The target was a carrier domain-containing protein from Gammaproteobacteria: MENVIRSYLNDLLEMDTETLQDDNNLIEYGLNSLALMFILEKLSARTKKKLNYADFVNNPTIKDWVNIIARAQQM

The starting binder was an antibody Fv: VH: QVKLVESGGGVVQPGRSLRLSCEASGFTFSNYFLHWVRQAPGKGLEWVAVILDDVTIKYYADSVKGRFTISRDNSKNTVFMQMDSLRAEDTAVYYCHRNSLKTPQEFQYWGQGTLVTVSS VL: DIQMTQSPSTLSASVGDRVTITCRASQSVKNNAAWYQQKAGKAPKLLIYKASKLQSGVPSRFSGSGSETDFTLTISSLQPDDVATYYCQQYLFLPPTFGQGTKVEIK

Here is the predicted structure of the unmutated complex.
């Protein structure tokens, strides 16, 4: 899952996402509402789970997104 | 030499439809997200809709959802907004604008706007 | 929706004065705030993005500061060309939302 998230971010951020730590605040690296809309549509399609925008924007790290997705998949 | 030109505004009765167009030049149109933002006379700015570079990815303000449809034709460098079931509160100047795929938070260029008046 | 509350609604100042406009978000938007200038009958013009980044071609007398919920636009020395309405905007949350505007006038 982490590598999938990094792949999507690499299309949208002005940096090589291989250099991001999983606890870096993505908003400081250019994440915004439009990029997040795009990523959530992709992640929802891939996981077949409805993912909550507020959960992602309020926890804007790769580590937290991986955990949010893992919990959604257990339900 | 970026240029955005809106058209299709006019005076219509409530319940009628209009189609707005925004024709773009001076940039690689397919690389940009296109937005509509409106401003009621004497009022502030309200975001309305966005269409991403993928013509299937769209988002709408709750106030227009189900009534307005954003679309784009990259071969014509044009973004559209079909406005159905128009209401008096839709009266506004409608601006199109773009932002970058890499920095989509920046609203760098705006058109001059087209006026839509919905009244009896 | 995130509310952006601007203060003051109207500001009257003399040429050369330092002008400060504030904007408060109803919850943290980090640094995802922008400022626009709109002159009568014209489209908005971007001045500041990412809270403090000056857009290309904007005079250096304009500056932005703040983060989280509290943002400030400053005009260090007001010029006649700066008569306009100014809007803040957050773009972290959907929908992107604007402040109600601040009209700046010359005394």
């Amino acid at each position: 899952m982490e590598n999938v998230i990094r792949s999507y971010l690499n299309d949208l951020l002005e940096m090589d996402t291989e250099t991001l730590q999983d606890d870096n605040n993505l908003i400081e690296y250019g994440l915004n509402s439009l990029a997040l809309m795009f990523i959530l549509e992709k992640l929802s399609a891939r996981t077949k789970k409805k993912l909550n925008y507020a959960d992602f924007v309020n926890n804007p790290t790769i580590k937290d997104w991986v955990n949010i997705i893992a919990r959604a998949q257990q339900m | 030499q970026v240029k955005l030109v809106e058209s299709g505004g006019g005076v219509v009765q409530p319940g009628r439809s209009l189609r707005l167009s925004c024709e773009a030049s001076g940039f690689t149109f397919s690389n940009y997200f296109l937005h509509w933002v409106r401003q009621a006379p004497g009022k502030g700015l309200e975001w309305v809709a966005v269409i991403l570079d993928d013509v299937t990815i769209k988002y709408y303000a709750d106030s227009v959802k189900g009534r307005f449809t954003i679309s784009r034709d990259n071969s014509k460098n044009t973004v559209f907004m079909q406005m159905d079931s128009l209401r008096a509160e839709d009266t506004a100047v409608y601006y199109c604008h773009r932002n970058s795929l890499k920095t989509p938070q920046e609203f760098q260029y705006w058109g001059q706007g087209t006026l839509v008046t919905v009244s009896s | 929706d995130i509310q952006m509350t601007q203060s003051p609604s109207t500001l009257s100042a003399s040429v050369g004065d330092r002008v400060t406009i504030t904007c408060r978000a109803s919850q943290s938007v980090k640094n995802n705030a922008a400022w626009y200038q709109q002159k009568a009958g014209k489209a908005p013009k971007l001045l500041i993005y990412k809270a403090s980044k000056l857009q290309s071609g904007v005079p250096s007398r304009f500056s932005g500061s703040g983060s989280e919920t509290d943002f400030t636009l400053t005009i260090s020395s007001l010029q006649p060309d700066d008569v306009a309405t100014y809007y803040c905007q957050q773009y972290l949350f959907l929908p992107p939302t604007f402040g109600q505007g601040t009209k700046v006038e010359i005394k």

The site was mainly helical, taking in the target's stretch from L31 to A45, along with L12, E14, I27, E28, Y53 and V57 among others. Residues are numbered sequentially along each chain, not by an antibody scheme. All structures and binding effects described here were computed, and none was measured. Each trial was compared with the template, the best design up to that point. The first template was the starting Fv, which could not be placed reliably on the target.

In the first trial, heavy-chain L52T+D54E came out far ahead in the prediction and became the template. A defined complex emerged, with both CDR-H2 residues against the target's E41. T52 hydrogen-bonded to it and also touched target M37, while E54 bound it through the backbone. Threonine offers both a hydroxyl and a methyl group, which plausibly suited neighbouring acidic and nonpolar residues, though the two edits were not separated.

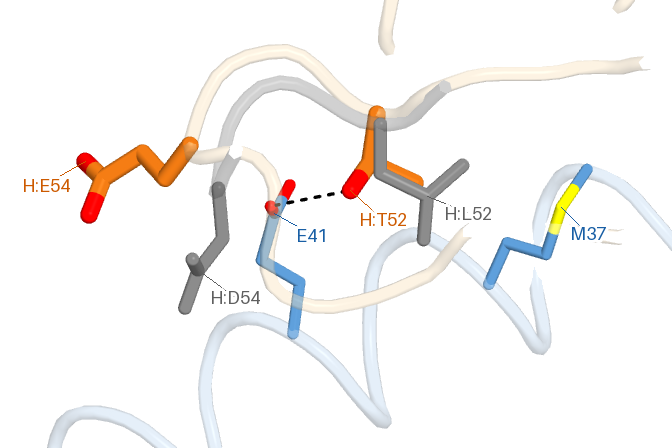
Heavy-chain L52T+D54E beside target M37 and E41, with the old binder laid onto the new pose, old side chains gray, new ones orange and target residues blue. These views use one predicted model apiece and draw its polar contacts as dashes; the text counts only contacts that most of the models share.

Heavy-chain L101P+T103G, in CDR-H3, was predicted to strengthen binding and was carried forward. P101 rested on target F38 as the leucine had, and G103 gave up a marginal contact with target L34. Heavy-chain I57 gained contact with target E41. Proline and glycine may have favored a better loop shape, but the contacts alone explained little.

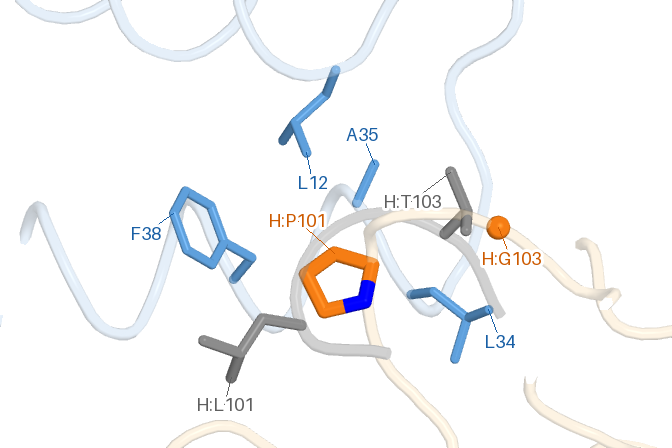
Heavy-chain L101P+T103G with target L12, L34, A35 and F38.

Heavy-chain P101Q with light-chain Y91R fell far behind in the prediction. Glutamine only grazed target F38 and its nonpolar neighbours, and heavy-chain T52 and I57 lost target M37. R91 kept the backbone hydrogen bonds to target S33. A flexible, polar side chain was probably a poor substitute for proline on this patch, although the arginine may also have cost something.

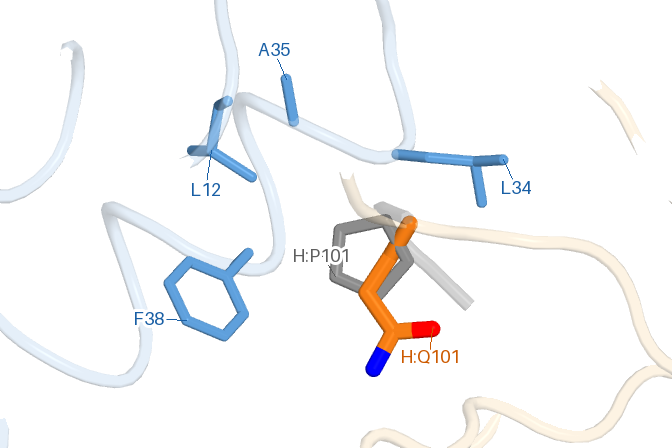
Heavy-chain P101Q with target L12, L34, A35 and F38.

The next trial, heavy-chain E54D+S100Y, was predicted to weaken binding greatly. In the template, E54 formed a salt bridge with target K42. The shorter aspartate lost it while remaining near the like charge of target E41, and heavy-chain T52 lost packing as well. Y100, like the serine, merely brushed target L34. Glutamate's extra reach may therefore have mattered.

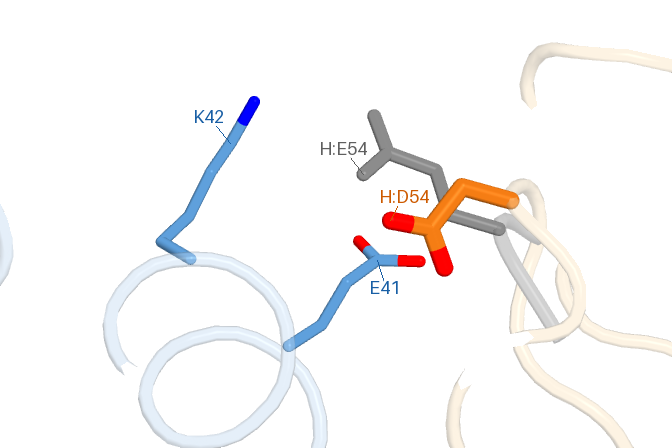
Heavy-chain E54D with target E41 and K42.

Heavy-chain D53L came out ahead in the prediction and joined the template. The aspartate had held a negative charge close to target E41. Leucine removed that charge, lay against target F38 and made a backbone hydrogen bond to E41. Relieved repulsion and new hydrophobic contact apparently outweighed the packing that heavy-chain T52 and I57 lost on E41.

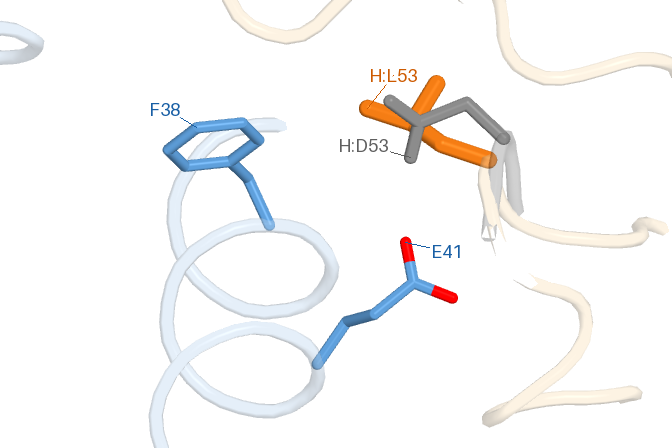
Heavy-chain D53L with target F38 and E41.

A large predicted loss of binding followed heavy-chain T56I with light-chain L92E. I56, in CDR-H2, traded a side-chain hydrogen bond to target E41 for contact with target A45. E92, in CDR-L3, kept its backbone bond to target S33 but lost the leucine's contact with target I27. A carboxylate would be ill suited to that nonpolar partner, but this trial alone could not assign the loss.

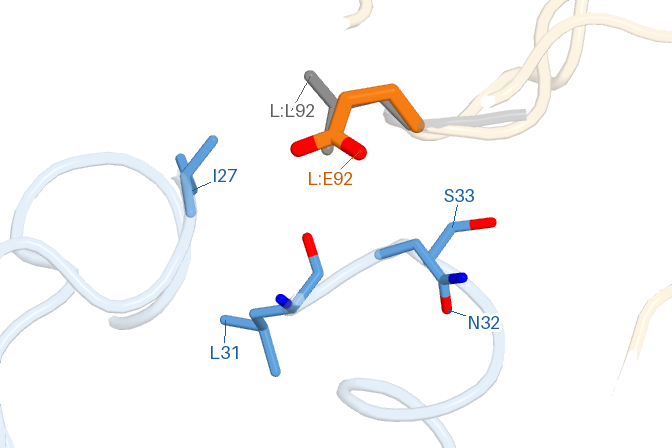
Light-chain L92E with target I27, L31, N32 and S33.

Heavy-chain T52D+G103I also came out far behind in the prediction. D52 set a negative charge beside target E41 and lost both the threonine's hydrogen bond and its contact with target M37. Heavy-chain V55 and T56 lost their hydrogen bonds to E41 too, while I103 found no stable partner. Repulsion probably disturbed the hold of CDR-H2, and new light-chain contacts did not compensate.

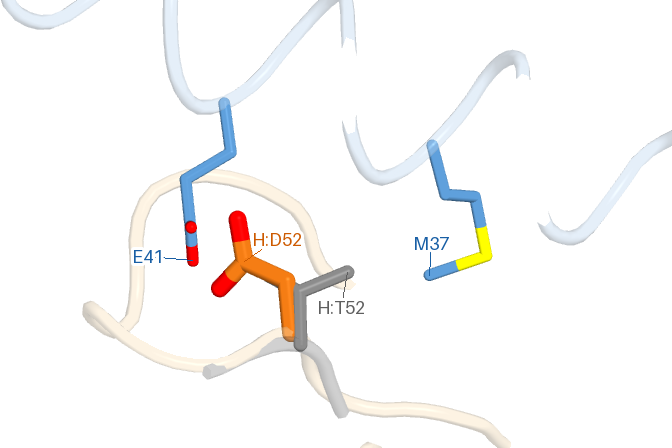
Heavy-chain T52D with target M37 and E41.

Heavy-chain K58D left predicted binding essentially unchanged, and the template stood. Neither residue made lasting contact with the target, which presumably explains why a charge reversal within CDR-H2 mattered so little.

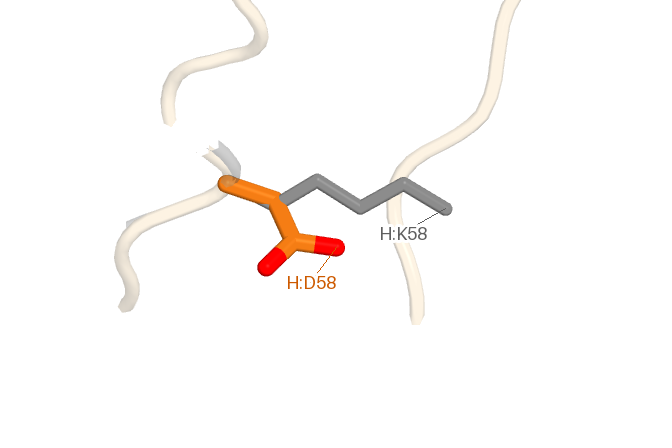
Heavy-chain K58D, with no target residue near enough to draw.

Pairing heavy-chain F33W with light-chain N32T was predicted to weaken binding sharply. Tryptophan still covered target L34, M37 and F38, but the threonine lost the asparagine's hydrogen bond to the target's own N32. The binder shifted, and heavy-chain T52 lost its bond to target E41 while heavy-chain L53 left target F38. The larger ring, the missing light-chain bond or both could have caused the move.

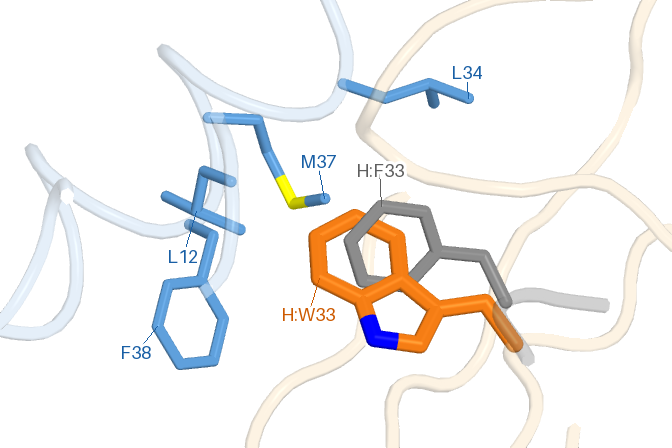
Heavy-chain F33W with target L12, L34, M37 and F38, the old binder laid onto the new pose.

With heavy-chain N31D, the prediction stayed about level and the edit was not kept. This CDR-H1 position had no persistent target contact before or after.

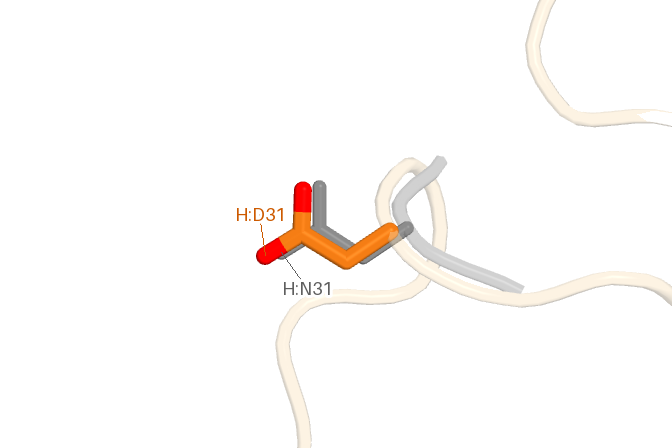
Heavy-chain N31D, with no target residue close enough to show.

Heavy-chain V55G+T56I came out ahead in the prediction and became the new template. Both positions kept their backbone hydrogen bonds to target E41, and I56 again exchanged a side-chain bond for contact with target A45. Heavy-chain T52 and I57 regained packing on E41, and heavy-chain Y59 reached target Y53. Glycine may have eased the turn around the glutamate. The result also cast suspicion on light-chain L92E in the earlier pairing, unless I56 depended on the glycine beside it.

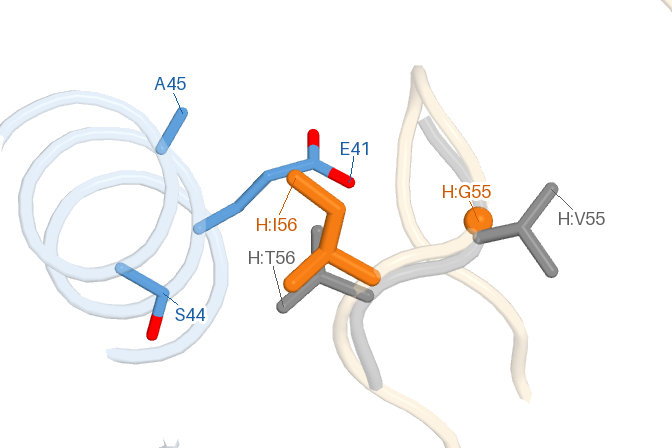
Heavy-chain V55G+T56I with target E41, S44 and A45.

Heavy-chain F33E+F107G made little difference to predicted binding and was set aside. E33 retained only target L34 of the ring's partners, and position 107 had no stable contact in either form. Heavy-chain I57, N99 and P104 picked up contacts with target M37 or L34, perhaps making up for the missing ring.

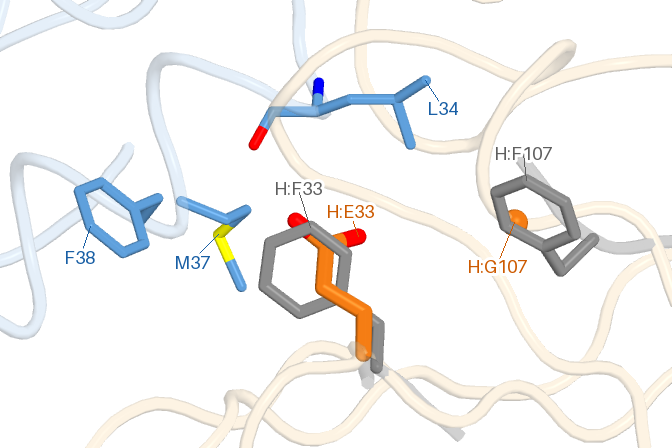
Heavy-chain F33E+F107G with target L34, M37 and F38.

Heavy-chain F33Y likewise came out about even in the prediction, leaving the template as it was. Tyrosine preserved the ring's packing and added hydrogen bonds to the backbone of target L34 and F38, while light-chain Y91 lost contact with target N32. The new bonds may only have repaid the cost of taking a hydroxyl out of water.

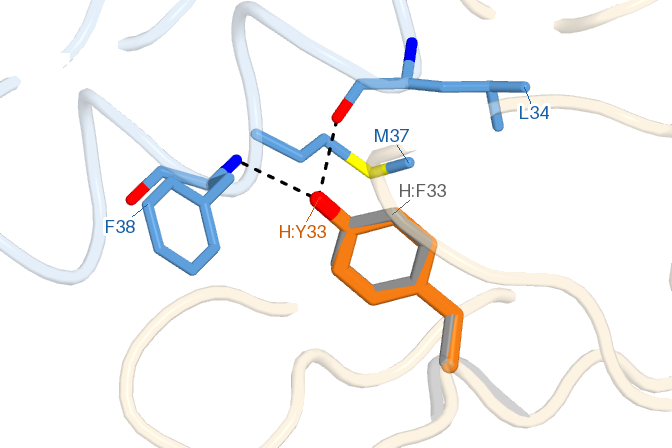
Heavy-chain F33Y with target L34, M37 and F38.

Heavy-chain G55R was predicted to weaken binding. Arginine kept the backbone bond to target E41 but formed no salt bridge with it. CDR-H3 gained contact with target L34, whereas light-chain L92, F93 and L94 lost interactions with target S33, I27 and Y53, respectively. A bulky residue in this turn may have tilted the Fv at the light chain's expense.

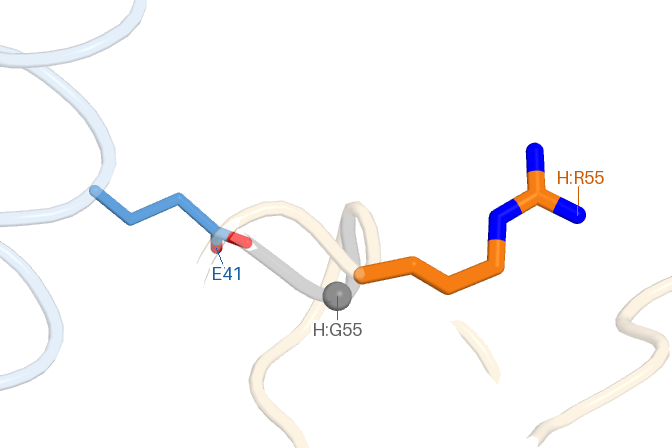
Heavy-chain G55R with target E41.

Heavy-chain T52H with light-chain L92N came out far behind in the prediction, with no reliable placement on the target. The edits replaced the threonine that bridged target M37 and E41 and the leucine that lay against target I27 and N32. Histidine may have been too large, or asparagine too polar, but there were no new contacts to judge by.

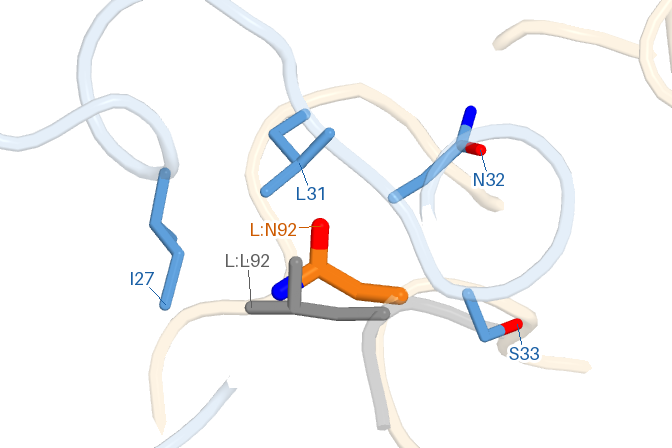
Light-chain L92N with target I27, L31, N32 and S33.

Heavy-chain V50K was predicted to weaken binding severely, and it too left no dependable model of the complex. The valine, at the base of CDR-H2, had sat against target M37. A long, charged side chain probably could not be accommodated in that nonpolar space.

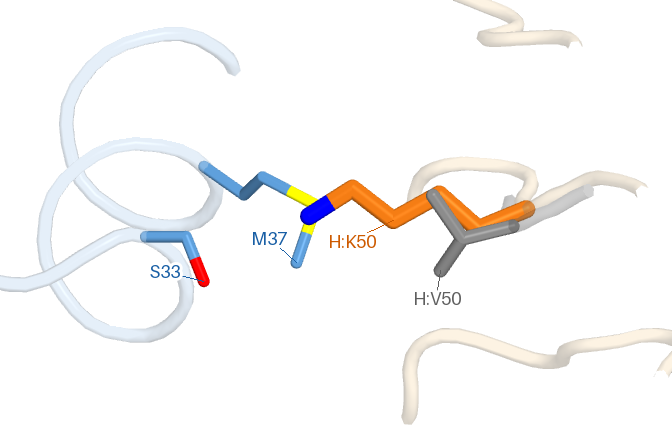
Heavy-chain V50K laid onto the template's pose, with target S33 and M37.

The best design carried heavy-chain L52T+D53L+D54E+V55G+T56I+L101P+T103G and an unchanged light chain. It came out far ahead of the start in the prediction, with a confidently modelled interface.

Its sequence was: VH: QVKLVESGGGVVQPGRSLRLSCEASGFTFSNYFLHWVRQAPGKGLEWVAVITLEGIIKYYADSVKGRFTISRDNSKNTVFMQMDSLRAEDTAVYYCHRNSPKGPQEFQYWGQGTLVTVSS VL: DIQMTQSPSTLSASVGDRVTITCRASQSVKNNAAWYQQKAGKAPKLLIYKASKLQSGVPSRFSGSGSETDFTLTISSLQPDDVATYYCQQYLFLPPTFGQGTKVEIK

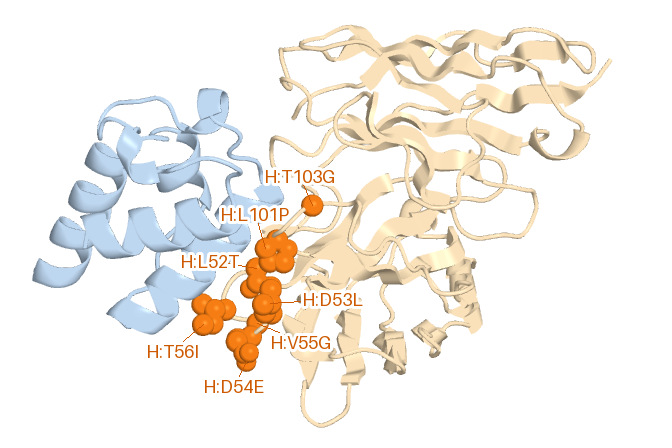
The whole final complex, with the target pale blue, the binder pale orange and side chains that differ from the start as orange spheres.

The predictions favored a CDR-H2 that wrapped target E41 in backbone hydrogen bonds from heavy-chain positions 53 to 56. The preferred loop had a small hydroxyl-bearing residue at 52, leucine at 53, the longer acid at 54 and glycine followed by isoleucine at 55 and 56. Target M37 and F38 were best met by nonpolar side chains, notably heavy-chain V50, L53 and P101. Heavy-chain F33 covered the same patch but could be tyrosine, and heavy-chain 31 and 58 tolerated aspartate.

On the other side of the site, light-chain Y91 and L92 held target S33 through their backbones, and light-chain L92, F93 and L94 supplied hydrophobic contact with target I27, V57, M37 and Y53. Light-chain N32 added a hydrogen bond, and light-chain K30 and K50 paired with target E28 and E14, although none of these light-chain positions was tested alone. The predictions argued against aspartate at heavy-chain 53, lysine at 50 and arginine at 55. Less certainly, because the edits came in pairs, they also disfavored aspartate or histidine at heavy-chain 52 and polar replacements for heavy-chain P101 or light-chain L92.